# Antibody substitutions against the molybdopterin synthase sulfur carrier subunit

The target is the bacterial molybdopterin synthase sulfur carrier subunit: MNHEPISEDIQITVKLFAIFQEILATDEMQITLASGTSVSQIFDRLVSQHPHLEKWRSLTRYAVNLNFAEPQTILKNGDEVALIPPVSGG

The starting antibody Fv, with heavy (HC) and light (LC) chains each numbered sequentially, is: VH: EVQLVQSGAEVKKPGDSLKISCKGSGYTFGITLVGWVRQKPGKGLEWMGIIMMEYSLKRYSPSSLGQVSISVDKSISTAYLQWSSLKASDTAMYYCARSIFDYDKEYWPIQFQYWGQGTLVTVSS VL: QSVLTQPPSVSAAPGQKVTISCSGSNSNIGGNYVSWYQQLPETAPKLLIYENNKRPSGIPDRFSGSKSGTSATLGITGLQTGDEADYYCGTWDNSLGIYVFGTGTKVTVL

Predicted starting complex, target first:
């Protein structure tokens, strides 16, 4: 076994709506990420598995525990992240 | 212009159920976040919880979790605060408030720009 | 104890300046935008300052906000009798995952 440092992992709940629900076939998922991961890196993870999601990246907004967050916001263990797709006017 | 109109004052007894409402009108662009704020007689403002109307995604303060229920009826732009069994300590003014949302920004802090007129709830034997 | 602490009261004569502090921590004021709310007697609160130092339409420029580290400050210049009210800071707390209001400050015009 090599001597690479053990990184701390965090557990994140991702809430999915609208187009994300449809494409990912679920309304919620658990994701394991490295400590120090930003909220926008959740989208990177999803695109790596579902490349056609890339076109929604710039239109997606993030809410961490229902507080809207900048893409570079660092996640904590147990955070609940909502991926908010573009909304239609009224 | 955005307006929030709350249901009228309530006089109740301990053990009674109650559901109060907050109806929004006027133009709202994008996501609608409605918060409930309690003010006990002579005391300050206490945030109880918030709900994202479009998706009914909600969050409670620790003191409110398990004590009240927040819900919405999106079809009539109305948020609700509901008790199954009131206590005398629930006597307070209850405000609803809407947070500012600007979809063109990547970040929108929760900031309550619009407030209802308040619903006074009095719980006494 | 209260998450956001404000002085219970401040007072000054008409025309003078008052400042109101709001003391928090890295999990709230230190990492989030701060709002200020004015509550005139027997009325609903009103947003006075948002995003630390911005004024909504209709709020005169004698109201100002600032933030440094884990503290925020509301300034009121040219104090008027109509400014007698309770003032609350507010912000998100990342650690608790909730919105919090300060303890409130009563402004009295002498």
């Amino acid at each position: 076994m090599n001597h690479e440092p053990i990184s701390e992992d965090i557990q994140i709940t991702v809430k999915l709506f609208a187009i994300f629900q449809e494409i990912l076939a679920t309304d919620e998922m658990q994701i394991t990420l490295a400590s120090g991961t930003s909220v926008s890196q959740i989208f990177d993870r999803l695109v790596s598995q579902h490349p056609h999601l890339e076109k929604w990246r710039s239109l997606t907004r993030y809410a961490v525990n229902l507080n809207f967050a900048e893409p570079q916001t660092i996640l904590k263990n147990g955070d609940e992240v909502a991926l908010i797709p573009p909304v239609s006017g009224g | 212009e955005v307006q929030l109109v709350q249901s009228g004052a309530e006089v109740k007894k301990p053990g009674d159920s109650l559901k109060i409402s907050c109806k929004g009108s006027g133009y709202t662009f994008g996501i609608t976040l409605v918060g409930w704020v309690r003010q006990k007689p002579g005391k300050g403002l206490e945030w109880m919880g918030i709900i994202m109307m479009e998706y009914s995604l909600k969050r409670y303060s620790p003191s409110s979790l398990g004590q009240v229920s927040i819900s919405v009826d999106k079809s009539i732009s109305t948020a609700y605060l509901q008790w199954s069994s009131l206590k005398a300590s629930d006597t307070a003014m209850y405000y609803c408030a809407r947070s500012i949302f600007d979809y063109d920004k990547e970040y929108w802090p929760i900031q309550f720009q619009y407030w209802g007129q308040g619903t006074l709830v009095t719980v006494s034997s | 104890q209260s998450v956001l602490t404000q002085p219970p009261s401040v007072s000054a004569a008409p025309g003078q300046k008052v400042t109101i502090s709001c003391s928090g921590s890295n999990s709230n004021i230190g990492g989030n935008y701060v709002s200020w709310y004015q509550q005139l007697p027997e009325t609903a609160p009103k947003l006075l300052i948002y995003e630390n130092n911005k004024r909504p339409s209709g709020i005169p420029d004698r109201f100002s906000g600032s933030k440094s580290g884990t503290s925020a400050t509301l300034g009121i210049t040219g104090l008027q009798t109509g400014d007698e009210a309770d003032y609350y800071c507010g912000t998100w707390d990342n650690s608790l995952g909730i919105y919090v209001f300060g303890t409130g400050t009563k402004v009295t015009v002498l």

All structures here are computed models, and all binding outcomes are predicted from them rather than measured.

## The loops facing target F17, L66 and F68

HC Y55 rests against target F17 and I84, and HC Y107 against target F68, A69 and E70. For binding, is the HC Y55T + HC Y107N mutant an upgrade or a downgrade?

A predicted downgrade, so the starting design remains the running best. The mutant cannot be placed reliably on the target. Two small polar side chains probably cannot cover the surface that the rings do.

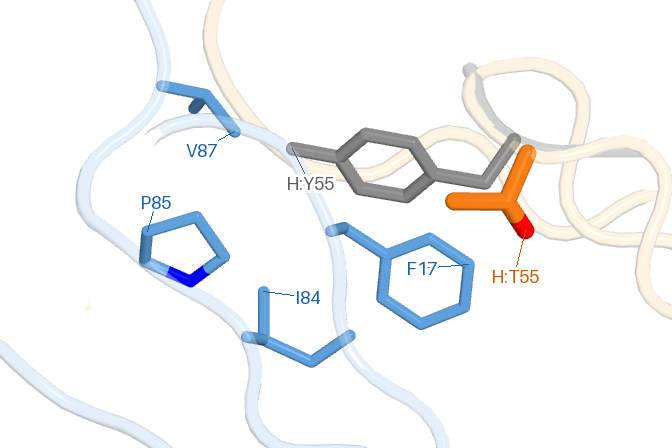
HC Y55T is laid onto the earlier pose, with the old side chain gray, the new one orange, and target F17, I84, P85 and V87 blue. The close-ups each come from a single predicted structure, whose polar contacts are dashed; the description keeps to bonds found in a majority of the models.

HC Y55 touches target F17 and I84, while HC L57 touches target F17 and L66. Is HC Y55N + HC L57M a good idea or a bad idea?

A bad idea; predicted binding drops sharply. No trustworthy pose emerges. Both substitutions alter the cover over target F17, which may explain the loss, though their effects cannot be separated.

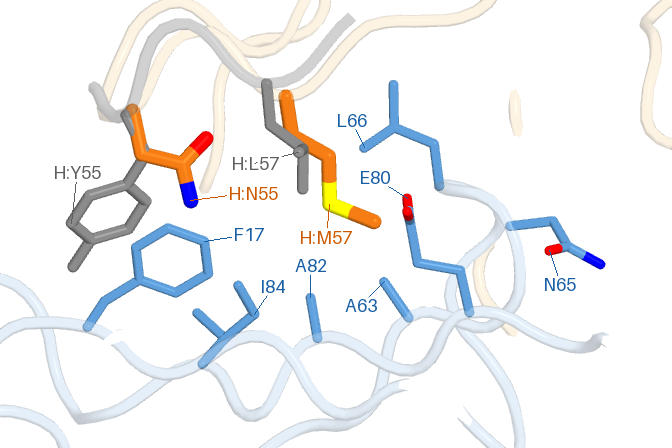
HC Y55N + HC L57M is overlaid on the earlier pose beside target F17, A63, N65, L66, E80, A82 and I84.

HC L33 meets target F68, and HC Y55 meets target F17 and I84. What is the effect of HC L33A + HC Y55H on binding?

Negative, and strongly so in the prediction. The binding geometry is uncertain. Alanine has little reach and histidine is more polar than tyrosine, so the pair plausibly suits this hydrophobic surface less well.

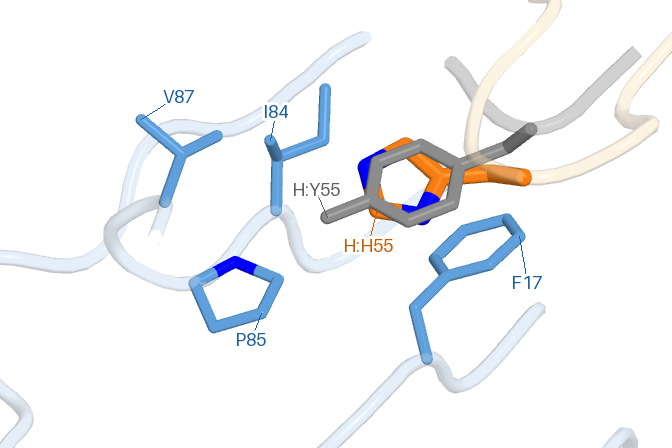
HC Y55H is shown with target F17, I84, P85 and V87.

HC I31 nestles among target F68, I84 and V87, and the backbone of HC K105 hydrogen-bonds to target R61. Is HC I31Y + HC K105E an upgrade or a downgrade?

A downgrade in modelled binding, with no dependable pose. Tyrosine may be too bulky for the isoleucine's niche. The charge reversal is harder to judge, since glutamate could make the same backbone bond.

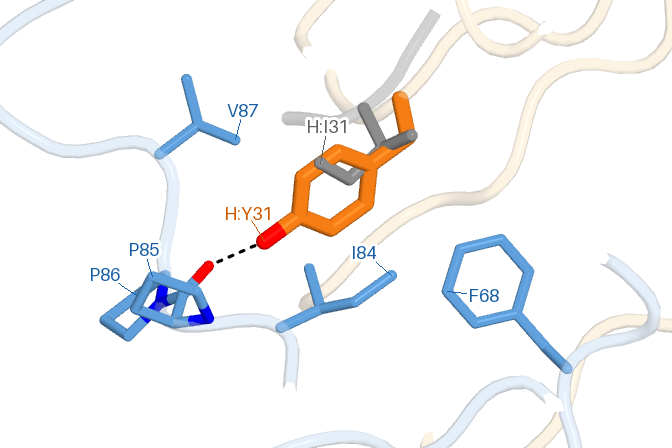
HC I31Y appears beside target F68, I84, P85, P86 and V87.

With HC L57 against target F17 and L66, and HC Y107 along target F68, A69 and E70, is HC L57N + HC Y107S a good idea or a bad one?

A bad one; expected affinity falls steeply. The model settles on no clear arrangement, perhaps because nonpolar surface disappears from two loops at once.

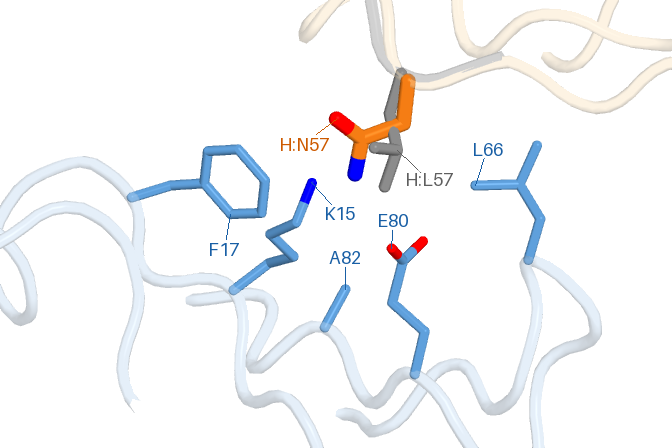
HC L57N is laid onto the earlier pose near target K15, F17, L66, E80 and A82.

HC M52 spans target L66, F68 and I84, and LC W92 lies on target N65 and N67. How does HC M52I + LC W92L affect binding?

Negatively, by a wide predicted margin. The new contacts cannot be read with confidence. Branched isoleucine may not fit where flexible methionine does, and leucine lacks tryptophan's broad face.

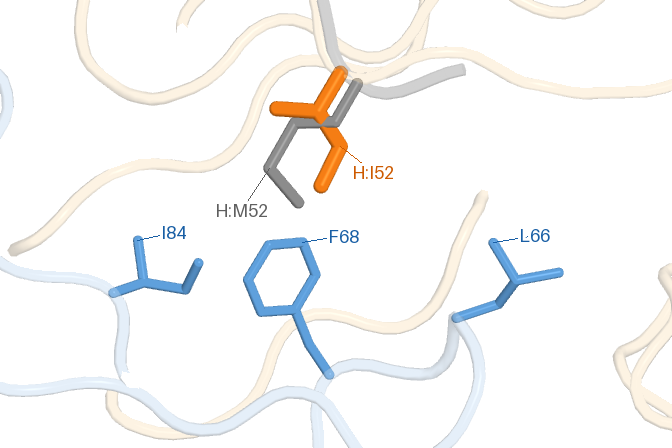
HC M52I is shown with target L66, F68 and I84.

HC R59 touches target N65. HC Y103 touches target P86, hydrogen-bonds to the backbone of target L59, and bonds through its own backbone to target R61. Is HC R59Q + HC Y103Q an upgrade or a downgrade?

A large predicted downgrade, leaving the starting design as the running best. The mutant finds no convincing placement. Glutamine can form hydrogen bonds, but presumably cannot replace the ring's surface, the arginine's reach, or both.

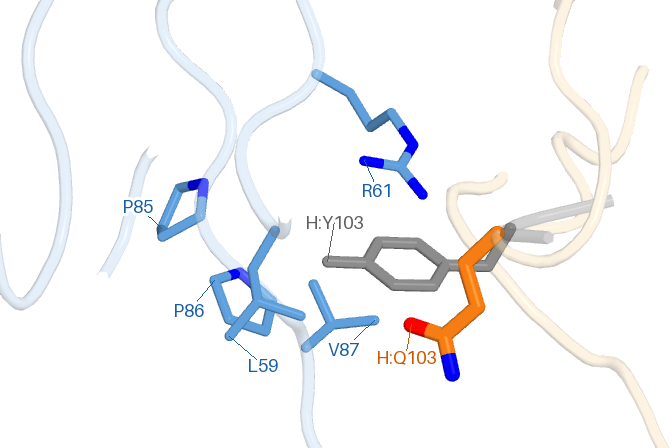
HC Y103Q is overlaid on the earlier pose with target L59, R61, P85, P86 and V87.

## CDR-H3, CDR-H2 and the surface near target R61 and K15

HC F101 leans on target F68, which HC W108 only grazes. Is HC F101N + HC W108Y a good idea or a bad idea?

A good idea; predicted affinity rises, and this mutant becomes the running best. HC N101 makes no lasting target contact, and HC Y108 still only grazes target F68. Elsewhere, HC R59 gains contact with target L66, and the HC I110 backbone gains a hydrogen bond to target N67. The smaller side chains may help indirectly, by letting the loops settle.

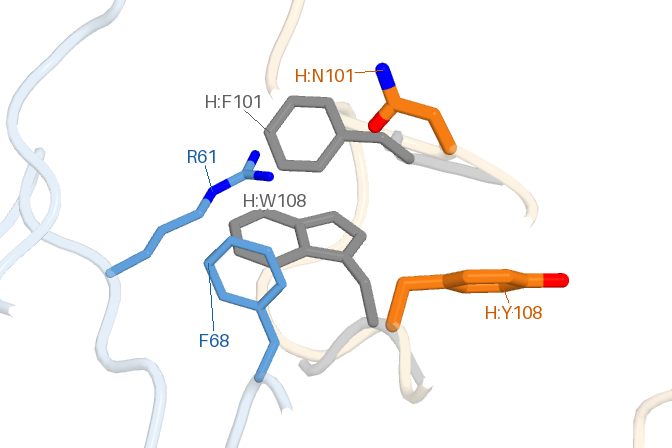
HC F101N + HC W108Y appears with target R61 and F68.

In this running best, HC L57 touches target K15, F17 and L66, and HC Y103 hydrogen-bonds to the backbone of target V87. What is the effect of HC L57E + HC Y103W?

Positive for predicted binding, and both substitutions carry forward. HC E57 forms a salt bridge with target K15 while still touching F17 and L66. HC W103 lies against target R61 and V87, its backbone hydrogen-bonding to R61. The charge pairing, the larger ring or both could account for the gain.

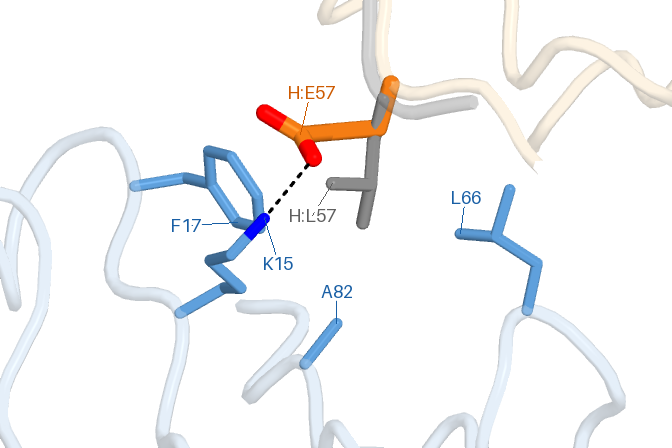
HC L57E is shown with target K15, F17, L66 and A82.

HC E106 only brushes target R61, as LC G97 does target N65. Is HC E106D + LC G97E an upgrade or a downgrade?

A steep downgrade in computed binding, with no reliable pose. Such faint original contacts do not explain it, although replacing glycine might strain the LC loop.

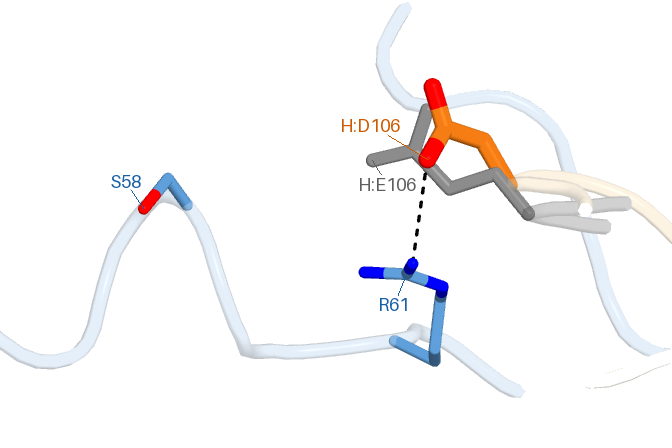
HC E106D appears near target S58 and R61.

HC W103 touches target R61 and V87 and bonds through its backbone to R61, while HC P109 skims target N67 and F68. Is HC W103F + HC P109E a good idea or a bad one?

A bad one; modelled binding drops greatly, and the placement becomes uncertain. The smaller ring may cover too little, or losing proline may loosen CDR-H3.

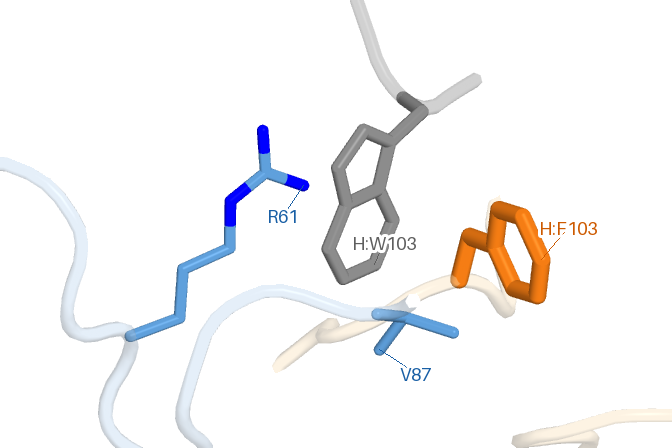
HC W103F is laid onto the earlier pose beside target R61 and V87.

HC E57 pairs with target K15 and touches F17 and L66, while HC E106 hardly reaches target R61. What does HC E57W + HC E106Y do to predicted binding?

Improves it, making this the running best. HC W57 gives up the salt bridge but spreads over target K15, F17, A63, L66, E80 and A82, hydrogen-bonding to E80. HC Y106 meets target R61, Y62 and P71, and HC W103 gains target F68 and I84. Broad rings with polar groups seem to suit these mixed surfaces, though neither substitution is tested alone.

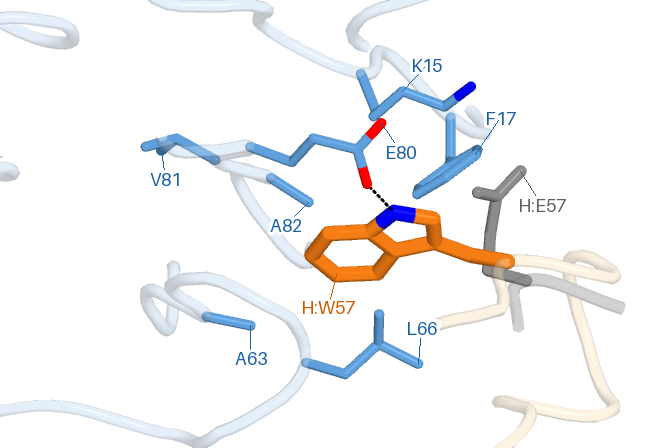
HC E57W is shown among target K15, F17, A63, L66, E80, V81 and A82.

HC W57 covers that broad patch around target K15, F17 and E80, and LC W92 lies on target N65 and N67. Is HC W57K + LC W92Y an upgrade or a downgrade?

A major predicted downgrade. HC K57 keeps only target F17 and brings a positive charge close to target K15. LC Y92 touches target N67 and hydrogen-bonds to the V64 backbone. HC M52 trades target F68 for L66, while HC Y107 picks up F68. Lost coverage and charge repulsion probably outweigh the new contacts.

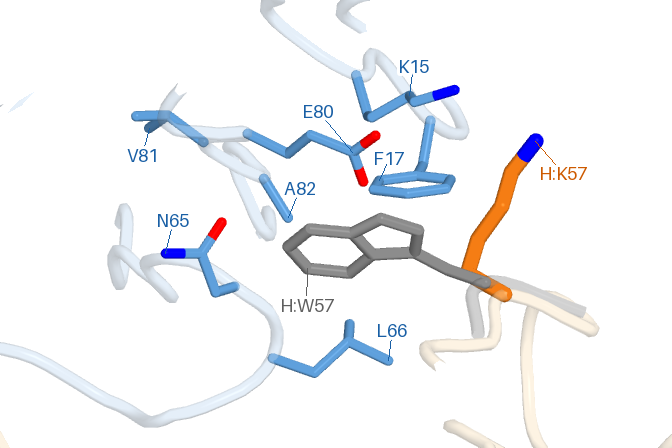
HC W57K appears with target K15, F17, N65, L66, E80, V81 and A82.

## CDR-H1 and the patch at target Y62 and P71

HC I31 sits against target F68, I84 and V87, and HC Y106 against target R61, Y62 and P71. Is HC I31M + HC Y106F a good idea or a bad idea?

A bad idea; expected binding weakens. HC M31 keeps the same partners, but HC F106 retains only target R61. The tyrosine hydroxyl may help position the ring, though methionine's flexibility could also carry a cost.

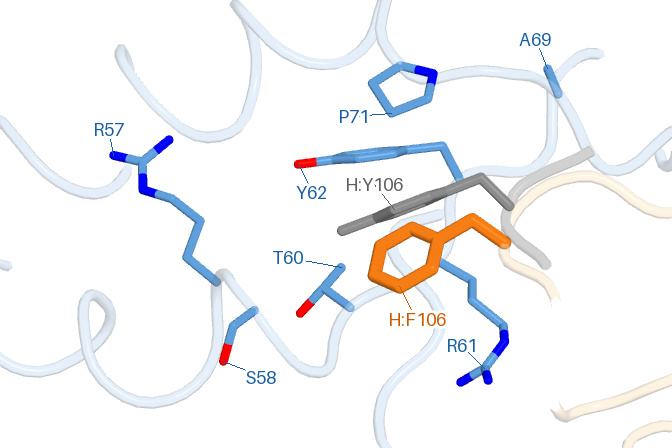
HC Y106F is shown with target R57, S58, T60, R61, Y62, A69 and P71.

HC F29 has no persistent target contact, and HC L33 touches target F68. What is the effect of HC F29L + HC L33F?

Negative, with a large predicted loss. HC L29 also stays off the target. HC F33 reaches target L66 as well as F68, but HC M52 loses F68. The added ring may crowd its neighbour, or the substitution at HC 29 may undermine the loop's internal support.

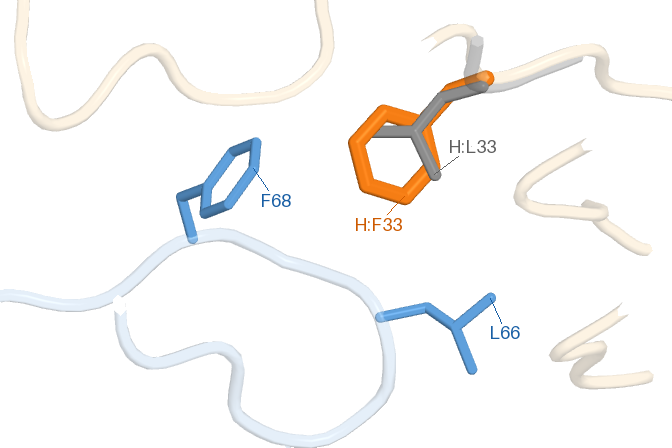
HC L33F appears beside target L66 and F68.

HC I31 contacts target F68, I84 and V87, while HC P109 lightly brushes target N67 and F68. Is HC I31G + HC P109V an upgrade or a downgrade?

A severe downgrade in the model. Neither new residue holds a target contact. HC L33 and HC M52 lose target F68, and HC I50 loses target L66. In exchange, HC W57 reaches target N65, HC Y107 reaches target F68, and HC Y108 hydrogen-bonds to the target L66 backbone. Both substitutions add backbone freedom, which may unsettle the hydrophobic centre.

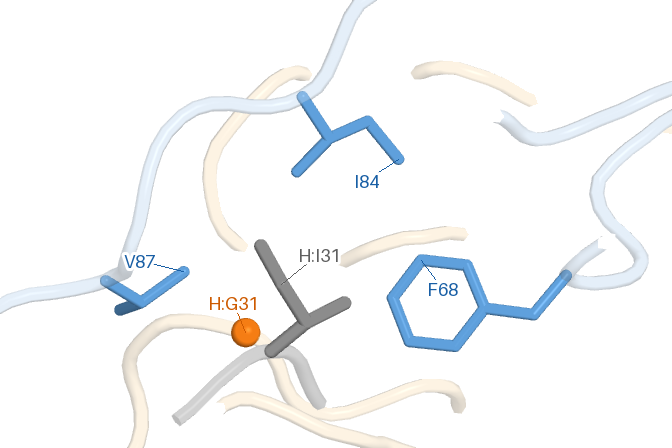
HC I31G is shown with target F68, I84 and V87.

HC Y106 touches target R61, Y62 and P71, and the LC N94 backbone hydrogen-bonds to target K76. Is HC Y106F + LC N94L a good idea or a bad one?

A bad one; predicted affinity falls sharply. HC F106 touches target R61 and bonds to it through its backbone, but again loses Y62 and P71. HC W103 loses its own bond to R61, and LC L94 only grazes target K76, although HC Y107 gains target F68. Reduced ring contact and the lost LC bond may both contribute.

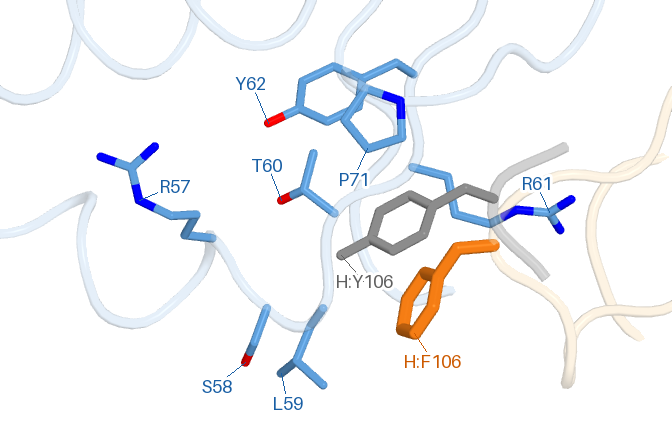
HC Y106F appears among target R57, S58, L59, T60, R61, Y62 and P71.

With HC Y106 on target R61, Y62 and P71, and the HC I110 backbone bonded to target N67, what is the effect of HC Y106Q + HC I110W?

Negative, heavily so in the prediction, and the running best stands. The pose shifts. HC Q106 merely skims target F68, while HC W110 touches target L66 and N67 and hydrogen-bonds to N67. HC W57 gains target N65, HC W103 gains target A63, and HC R59 forms a salt bridge with target E80. However, HC I31 loses target F68 and I84, and HC L33 loses F68 too. The new contacts apparently cannot repay that hydrophobic loss.

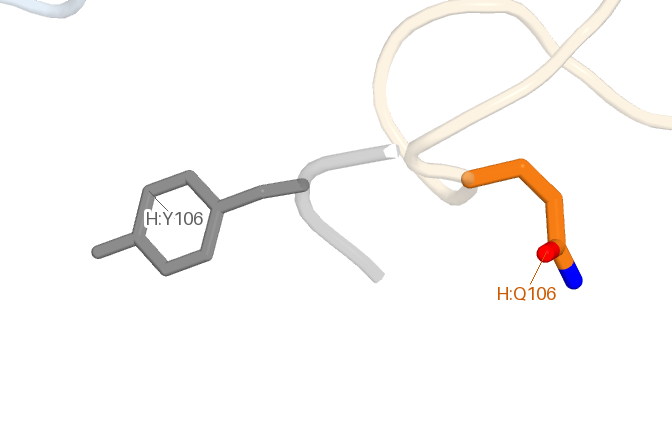
HC Y106Q is shown with the old binder laid onto the new pose and no target residue close enough to draw.

## The whole interface

The best design overall carries HC L57W + HC F101N + HC Y103W + HC E106Y + HC W108Y. Its interface is confidently modelled, and it is predicted to bind far better than the start.

Its sequence is: VH: EVQLVQSGAEVKKPGDSLKISCKGSGYTFGITLVGWVRQKPGKGLEWMGIIMMEYSWKRYSPSSLGQVSISVDKSISTAYLQWSSLKASDTAMYYCARSINDWDKYYYPIQFQYWGQGTLVTVSS VL: QSVLTQPPSVSAAPGQKVTISCSGSNSNIGGNYVSWYQQLPETAPKLLIYENNKRPSGIPDRFSGSKSGTSATLGITGLQTGDEADYYCGTWDNSLGIYVFGTGTKVTVL

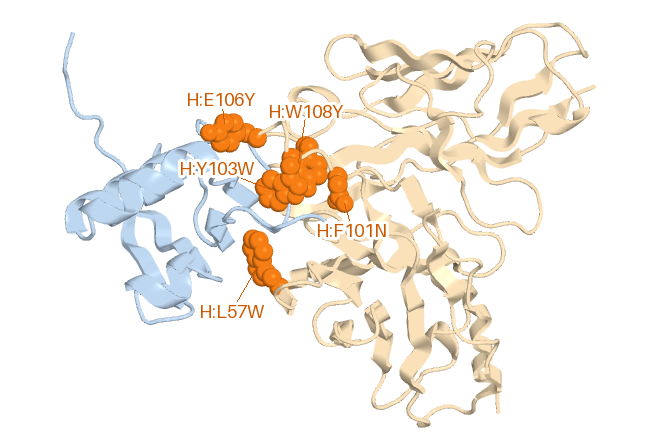
The final complex shows the target in pale blue, the binder in pale orange, and side chains that differ from the start as orange spheres.

So what does this target want from a binder?

The predictions favor close hydrophobic cover of target L66, F68, I84 and V87 by the medium-sized HC I31, L33, I50 and M52. Around that centre they favor aromatic side chains with polar groups: HC W57 across target K15, F17 and E80, HC W103 between target R61, F68 and I84, and HC Y106 at target R61, Y62 and P71. The smaller pair HC N101 and Y108 appears to help indirectly.

They also favor keeping HC Y55 on target F17, HC Y107 on target A69 and E70, and LC W92 on target N65 and N67. Hydrogen bonds complete the rim, from HC R59 to target N65 and from the HC I110 and LC N94 backbones to target N67 and K76, respectively.

Because every mutant pairs two substitutions, each single-position preference is an inference. With that caution, the predictions argue against placing positive charge beside target K15, shrinking the favored rings, resizing HC 31 or 33, replacing likely loop-shaping residues such as HC P109 and LC G97, and adding peripheral contacts at the expense of the cover over target F68.